Student: The target is the PH domain of human Pleckstrin homology-like domain family A member 2: VLREGELEKRSDSLFQLWKKKRGVLTSDRLSLFPASPRARPKELRFHSILKVDCVERTGKYVYFTIVTTDHKEIDFRCAGESCWNAAIALALI

The starting design is a 69-residue minibinder: SNSYWEAMSEELYNVIMKRINELKKQGLSSQVKEVIKRARSRLEEAIKGMSKEDAEALEKILKKLKQLQ

Predicted complex (target, then binder):
Amino acid sequence: VLREGELEKRSDSLFQLWKKKRGVLTSDRLSLFPASPRARPKELRFHSILKVDCVERTGKYVYFTIVTTDHKEIDFRCAGESCWNAAIALALI
Amino acid sequence: SNSYWEAMSEELYNVIMKRINELKKQGLSSQVKEVIKRARSRLEEAIKGMSKEDAEALEKILKKLKQLQ
């Protein structure tokens, strides 16, 4: 485990709400565990990630988008000090 | 804090240089260039969202990689 902690993923729903996830970063994937035990975890394997693009940095949040190899865009935000975008980008090396 | 990113950057640089040195032993110079290019790109992605203070350690690694080219 390279990193474990909290970040938020933008929901695919009509309202596009930010949902808290427990992120687990390993050598080959990013796993996202939802707060609800009824929801299924999601995985992003590194071979499916094209880039990590920081789109905005505010005083509280860093907003970043993971672009997949099939060109889907997954929007995230995290506390600025947590630097999840940097950790993921470096793990992709 | 800076000590976290300093330790991470040192480990990362060692891993990158190990890959480079192995490829050089095999005479695979085009693959050496691709490793450096990929590492520089990922470092730039990482730095973009960081504060200046946190980015300093990664900027040093980026500078070292630029000097290899």

Where do they meet?

Tutor: The binder's three helices face a hydrophobic stretch of the target, including Ala86, Leu90 and Leu92 on a helix and Ile93 just beyond, and a neighbouring strand from Leu50 to Cys54. All the structures and outcomes here are computed from models of the interface, not measured.

Student: What does threonine in place of the binder's Val32 do?

Tutor: It is predicted to diminish binding sharply. Val32, in helix 2, has no stable contact with the target, yet the mutant cannot be placed reliably. The contacts don't explain why.

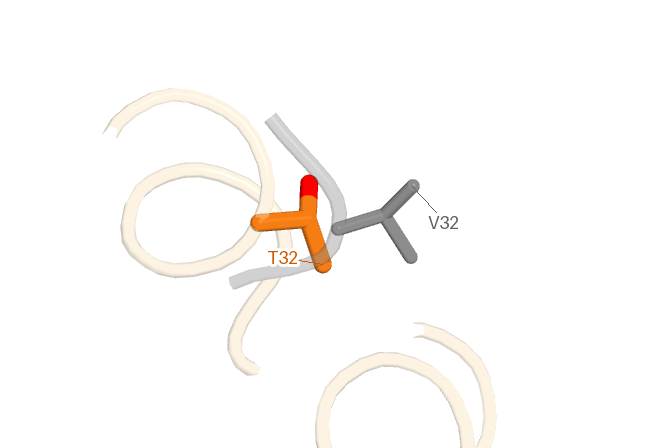
Threonine in place of Val32, with the old side chain gray and the new orange; target residues, blue in close-ups, are too distant to appear. Each close-up shows one of several predicted models, with close polar atoms joined by dashes; only those that persist from model to model count as bonds in the text.

Student: And phenylalanine in place of Leu58?

Tutor: That mutant underperforms badly in silico. Leu58, in helix 3, rests against the target's Leu90, and with phenylalanine the binding arrangement becomes uncertain. The ring may be too bulky there.

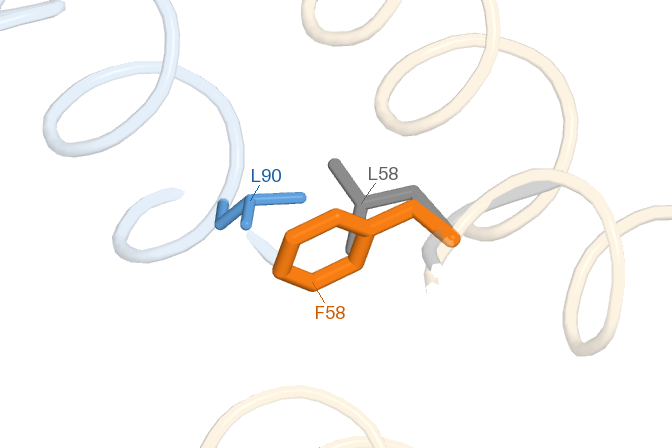
Phenylalanine in place of Leu58, overlaid on the earlier pose beside target Leu90.

Student: What about leucine in place of both Arg19 and Ala46?

Tutor: Together they greatly diminish predicted binding. Arg19, in helix 1, hydrogen-bonds to the backbone of target Ile93, while Ala46, in helix 2, nestles against target Ala86 and Leu90. No dependable arrangement emerges. Leucine cannot make arginine's bond and may crowd alanine's spot, but this mutant doesn't separate the two effects.

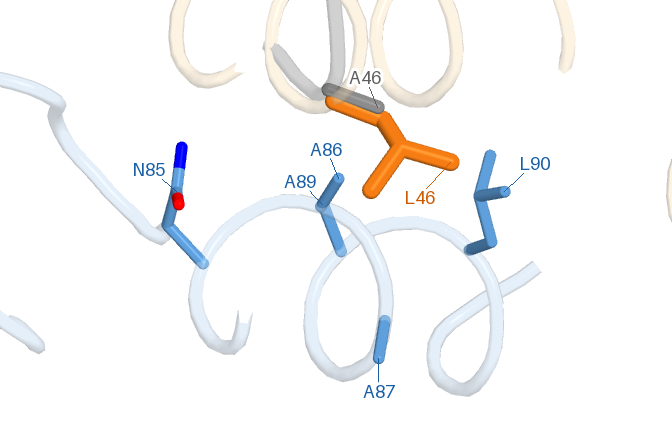
Leucine in place of Ala46, overlaid on the earlier pose near target Ala86, Ala89 and Leu90.

Student: Valine in place of Leu12?

Tutor: This edit is predicted to boost binding, and the mutant becomes the running best. The helix 1 side chain switches from target Ile93 to Leu90. The binder's Trp5 adds contacts with target Ala86 and Leu90, although its Arg38 loses a hydrogen bond to the backbone of target Leu92. A shorter side chain may let helix 1 settle more snugly.

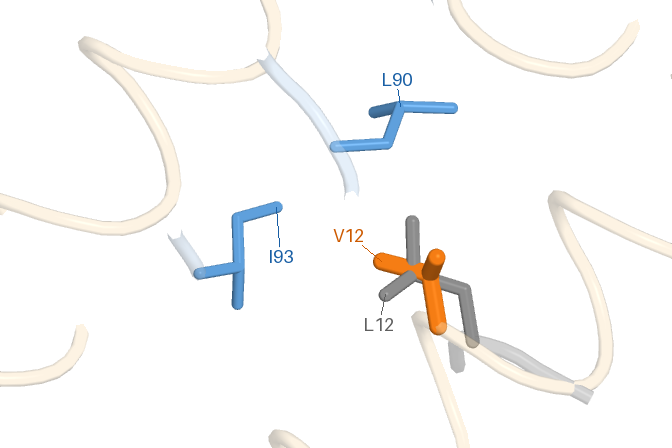
Valine in place of Leu12, with target Leu90 and Ile93.

Student: Keeping Val12, how about histidine in place of Lys48 and phenylalanine in place of Met50?

Tutor: The mutant heavily underperforms the running best in silico. Lys48, in helix 2, forms a salt bridge with target Asp53 and a hydrogen bond to the backbone of target Cys54. Met50, in a loop, lies against target Ala86. With both replaced, the binder's position is unclear, and neither edit can be singled out.

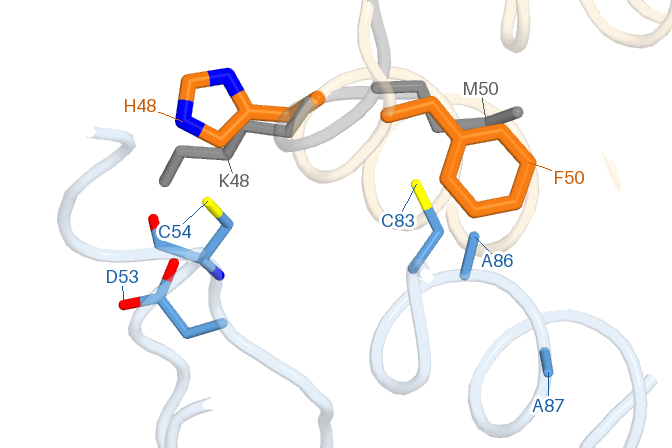
Histidine in place of Lys48 and phenylalanine in place of Met50, overlaid on the earlier pose near target Asp53, Cys54 and Ala86.

Student: Isoleucine in place of Arg42?

Tutor: Predicted binding diminishes. Arg42, in helix 2, hydrogen-bonds to the target's Leu50 backbone and leans on its Leu92 and Ile93. Isoleucine instead meets target Ala86, Ala89 and Leu90, and the binder shifts, trading contacts elsewhere too. Arginine's long chain and polar tip probably help hold the alignment.

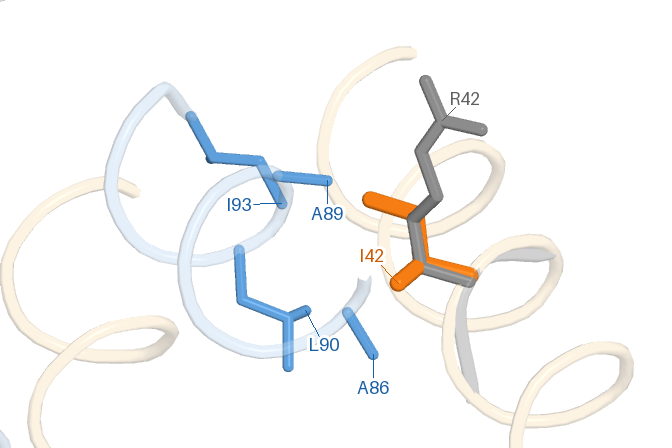
Isoleucine in place of Arg42 near target Ala86, Ala89 and Leu90, with the old binder overlaid on the new pose.

Student: And isoleucine in place of Lys48?

Tutor: It underperforms by a wide margin in silico. Isoleucine still touches target Cys54 but gives up the salt bridge and hydrogen bond. The binder's Arg38 regains its bond, apparently without making up for lysine's polar contacts.

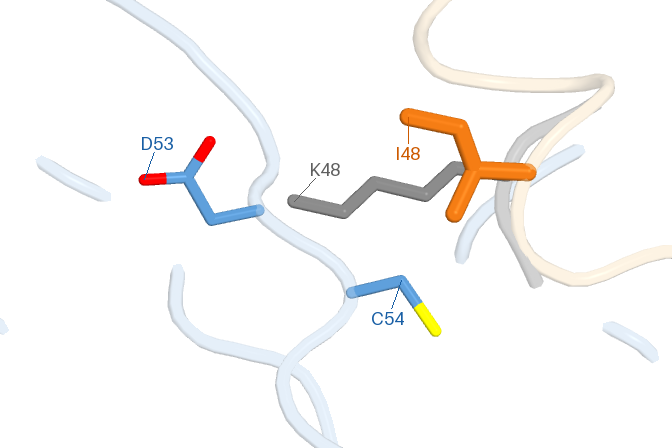
Isoleucine in place of Lys48, with target Asp53 and Cys54.

Student: What of tryptophan in place of both Glu45 and Lys48?

Tutor: These edits are predicted to diminish binding severely. Glu45, in helix 2, lies along target Lys51, and Lys48 holds the same strand. The mutant has no trustworthy placement, perhaps because two large rings suit this polar edge poorly.

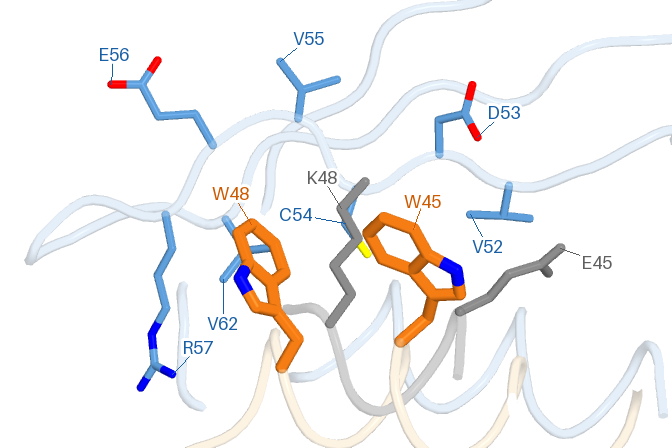
Tryptophan in place of Glu45 and Lys48, near target Val52, Asp53, Cys54 and Arg57.

Student: Arginine in place of Glu45, with leucine in place of Asp54?

Tutor: In silico, the pair underperforms greatly. The binder's Asp54, in helix 3, only grazes target Cys83, and the mutant's docking is uncertain. Arginine might repel target Lys51, which Glu45 contacts, but either edit could be responsible.

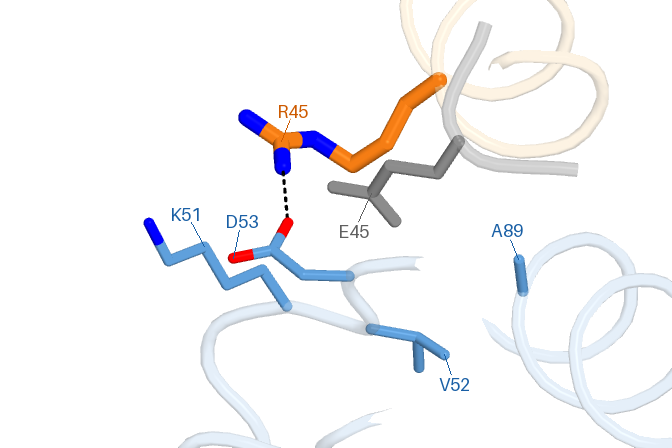
Arginine in place of Glu45, near target Lys51, Val52 and Asp53.

Student: Leucine in place of Arg42, with lysine in place of Glu45?

Tutor: Modelled binding diminishes steeply. Leucine keeps the contacts with target Leu92 and Ile93 but loses the bond to target Leu50. Lys45 forms a salt bridge with target Asp53, while the binder's Lys48 loses its own bridge and hydrogen bond. The new lysine may displace a more useful one.

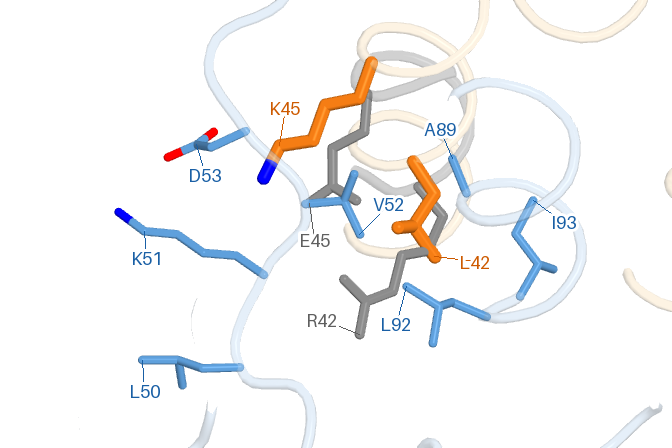
Leucine in place of Arg42 and lysine in place of Glu45, near target Leu50, Asp53, Leu92 and Ile93.

Student: Arginine in place of Ile16?

Tutor: This mutant underperforms severely in silico. Ile16, in helix 1, sits against target Ile93, and with arginine no convincing complex forms in the model. A charge probably disrupts that hydrophobic pairing.

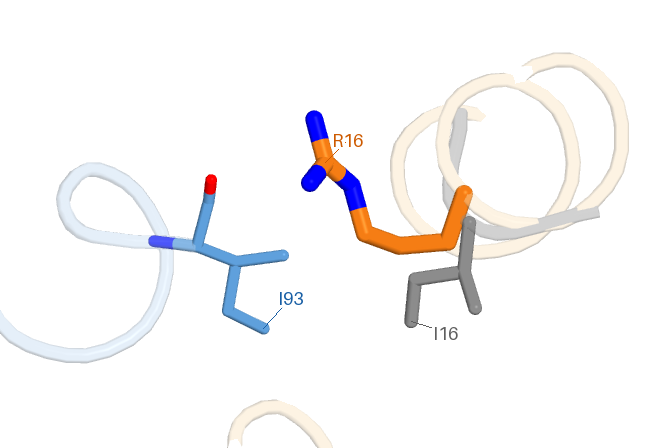
Arginine in place of Ile16, overlaid on the earlier pose beside target Ile93.

Student: Glutamine in place of Glu45?

Tutor: It outperforms the running best in silico and is carried forward. Glutamine keeps the contact with target Lys51 and adds a hydrogen bond to the backbone of target Val52, while the binder's Arg38 bonds to target Leu92 again. Unlike glutamate's carboxylate, an amide can donate a hydrogen bond, which plausibly suits a strand's edge.

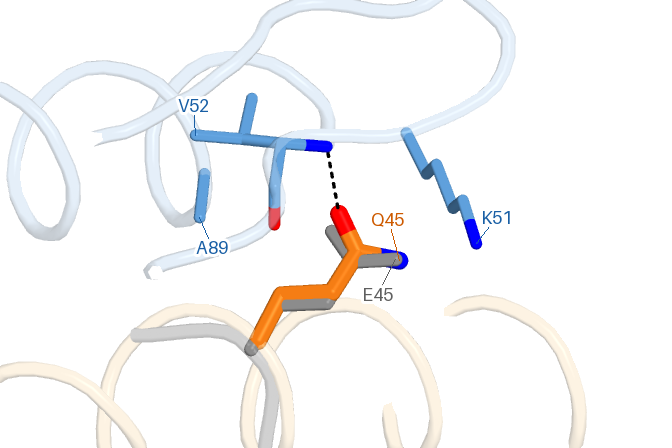
Glutamine in place of Glu45, with target Lys51, Val52 and Ala89.

Student: Lysine in place of Val15, with proline in place of Ala57?

Tutor: The pair is predicted to boost binding, so both join Val12 and Gln45 in the running best. Neither original residue holds the target steadily. Lys15, in helix 1, merely brushes target Ile93, and Pro57, in helix 3, makes no lasting contact. The contacts explain little, and neither edit can take the credit alone.

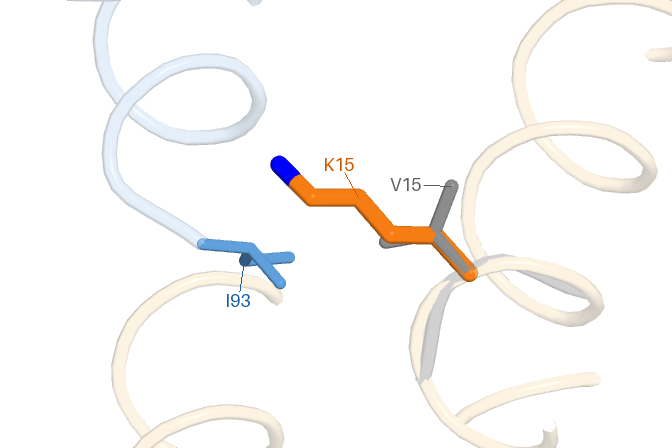
Lysine in place of Val15, with target Ile93.

Student: What about leucine in place of Ala46 as a single edit?

Tutor: Even alone, it strongly diminishes predicted binding. Alanine's close fit against target Ala86 and Leu90 gives way to an unresolved arrangement, suggesting room for little more than a methyl group.

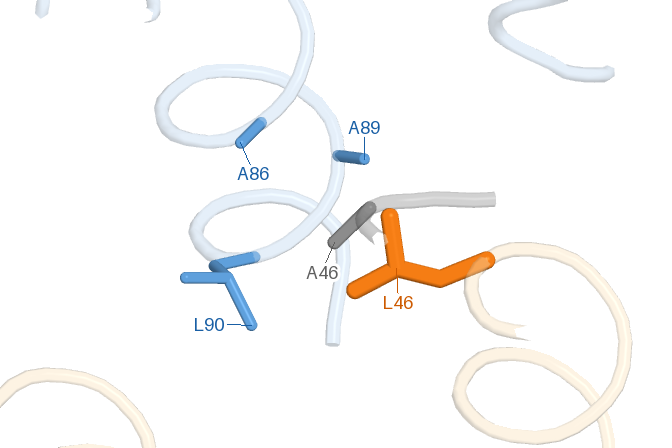
Leucine in place of Ala46, with target Ala86, Ala89 and Leu90.

Student: Lysine in place of Met8?

Tutor: Predicted binding is essentially unchanged, and the running best stands. Either side chain at this helix 1 position only skims target Leu90, so it seems peripheral.

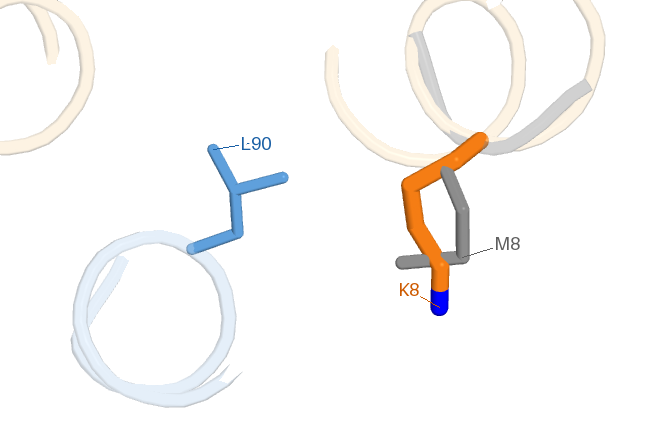
Lysine in place of Met8, with target Leu90.

Student: Alanine in place of Arg19?

Tutor: That underperforms drastically in silico. Alanine loses the hydrogen bond to the target's Ile93 backbone and offers no steady contact instead, which suggests that the bond is an important anchor.

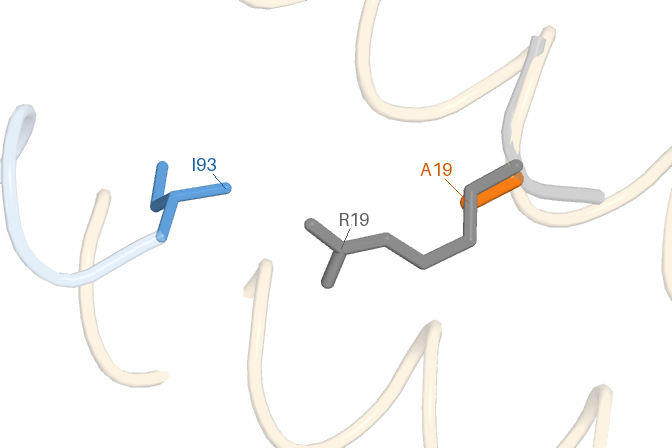
Alanine in place of Arg19, with target Ile93.

Student: Methionine in place of Leu43?

Tutor: The mutant performs about the same in silico and isn't kept. Leu43, in helix 2, lightly touches target Leu90 and Ile93. Methionine meets that Leu90 more fully, with no evident benefit.

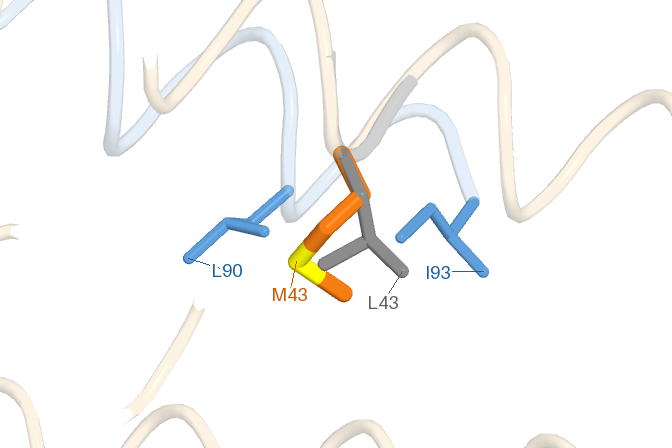
Methionine in place of Leu43, with target Leu90 and Ile93.

Student: Which design is best overall?

Tutor: The one carrying Val12, Lys15, Gln45 and Pro57, which far outperforms the start in silico and has a confidently predicted interface: SNSYWEAMSEEVYNKIMKRINELKKQGLSSQVKEVIKRARSRLEQAIKGMSKEDAEPLEKILKKLKQLQ

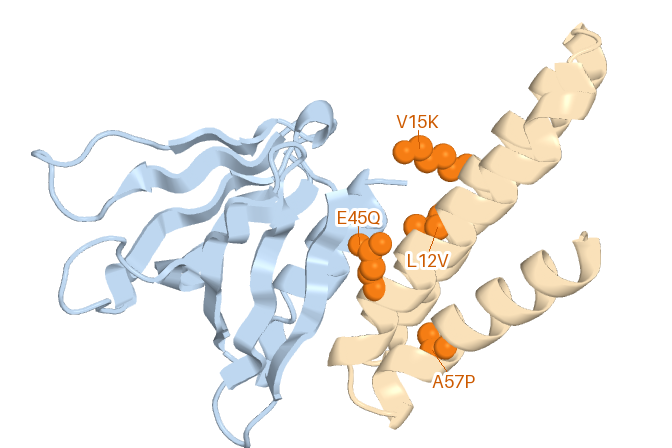
The final complex, with the target pale blue, the binder pale orange and the side chains that differ from the start as orange spheres.

Student: So what does this target want from a binder?

Tutor: The predictions favor close hydrophobic packing bordered by hydrogen bonds to the target's backbone. The binder's Trp5, Val12, Ile16, Ala46, Met50 and Leu58 cover the patch around target Ala86, Leu90 and Ile93, with the smaller side chains preferred at binder positions 12 and 46.

Long hydrogen-bond donors line the border: Arg19, Arg42, Gln45 and Lys48 reach the backbones of target Ile93, Leu50, Val52 and Cys54, respectively. Lys48 also pairs with target Asp53, and the backbone of binder Gly49 bonds to target Arg57.

In the binder, the predictions argue against extra bulk at 46 or 58, arginine at 16, threonine at 32, and hydrophobic replacements for Arg19, Arg42 or Lys48.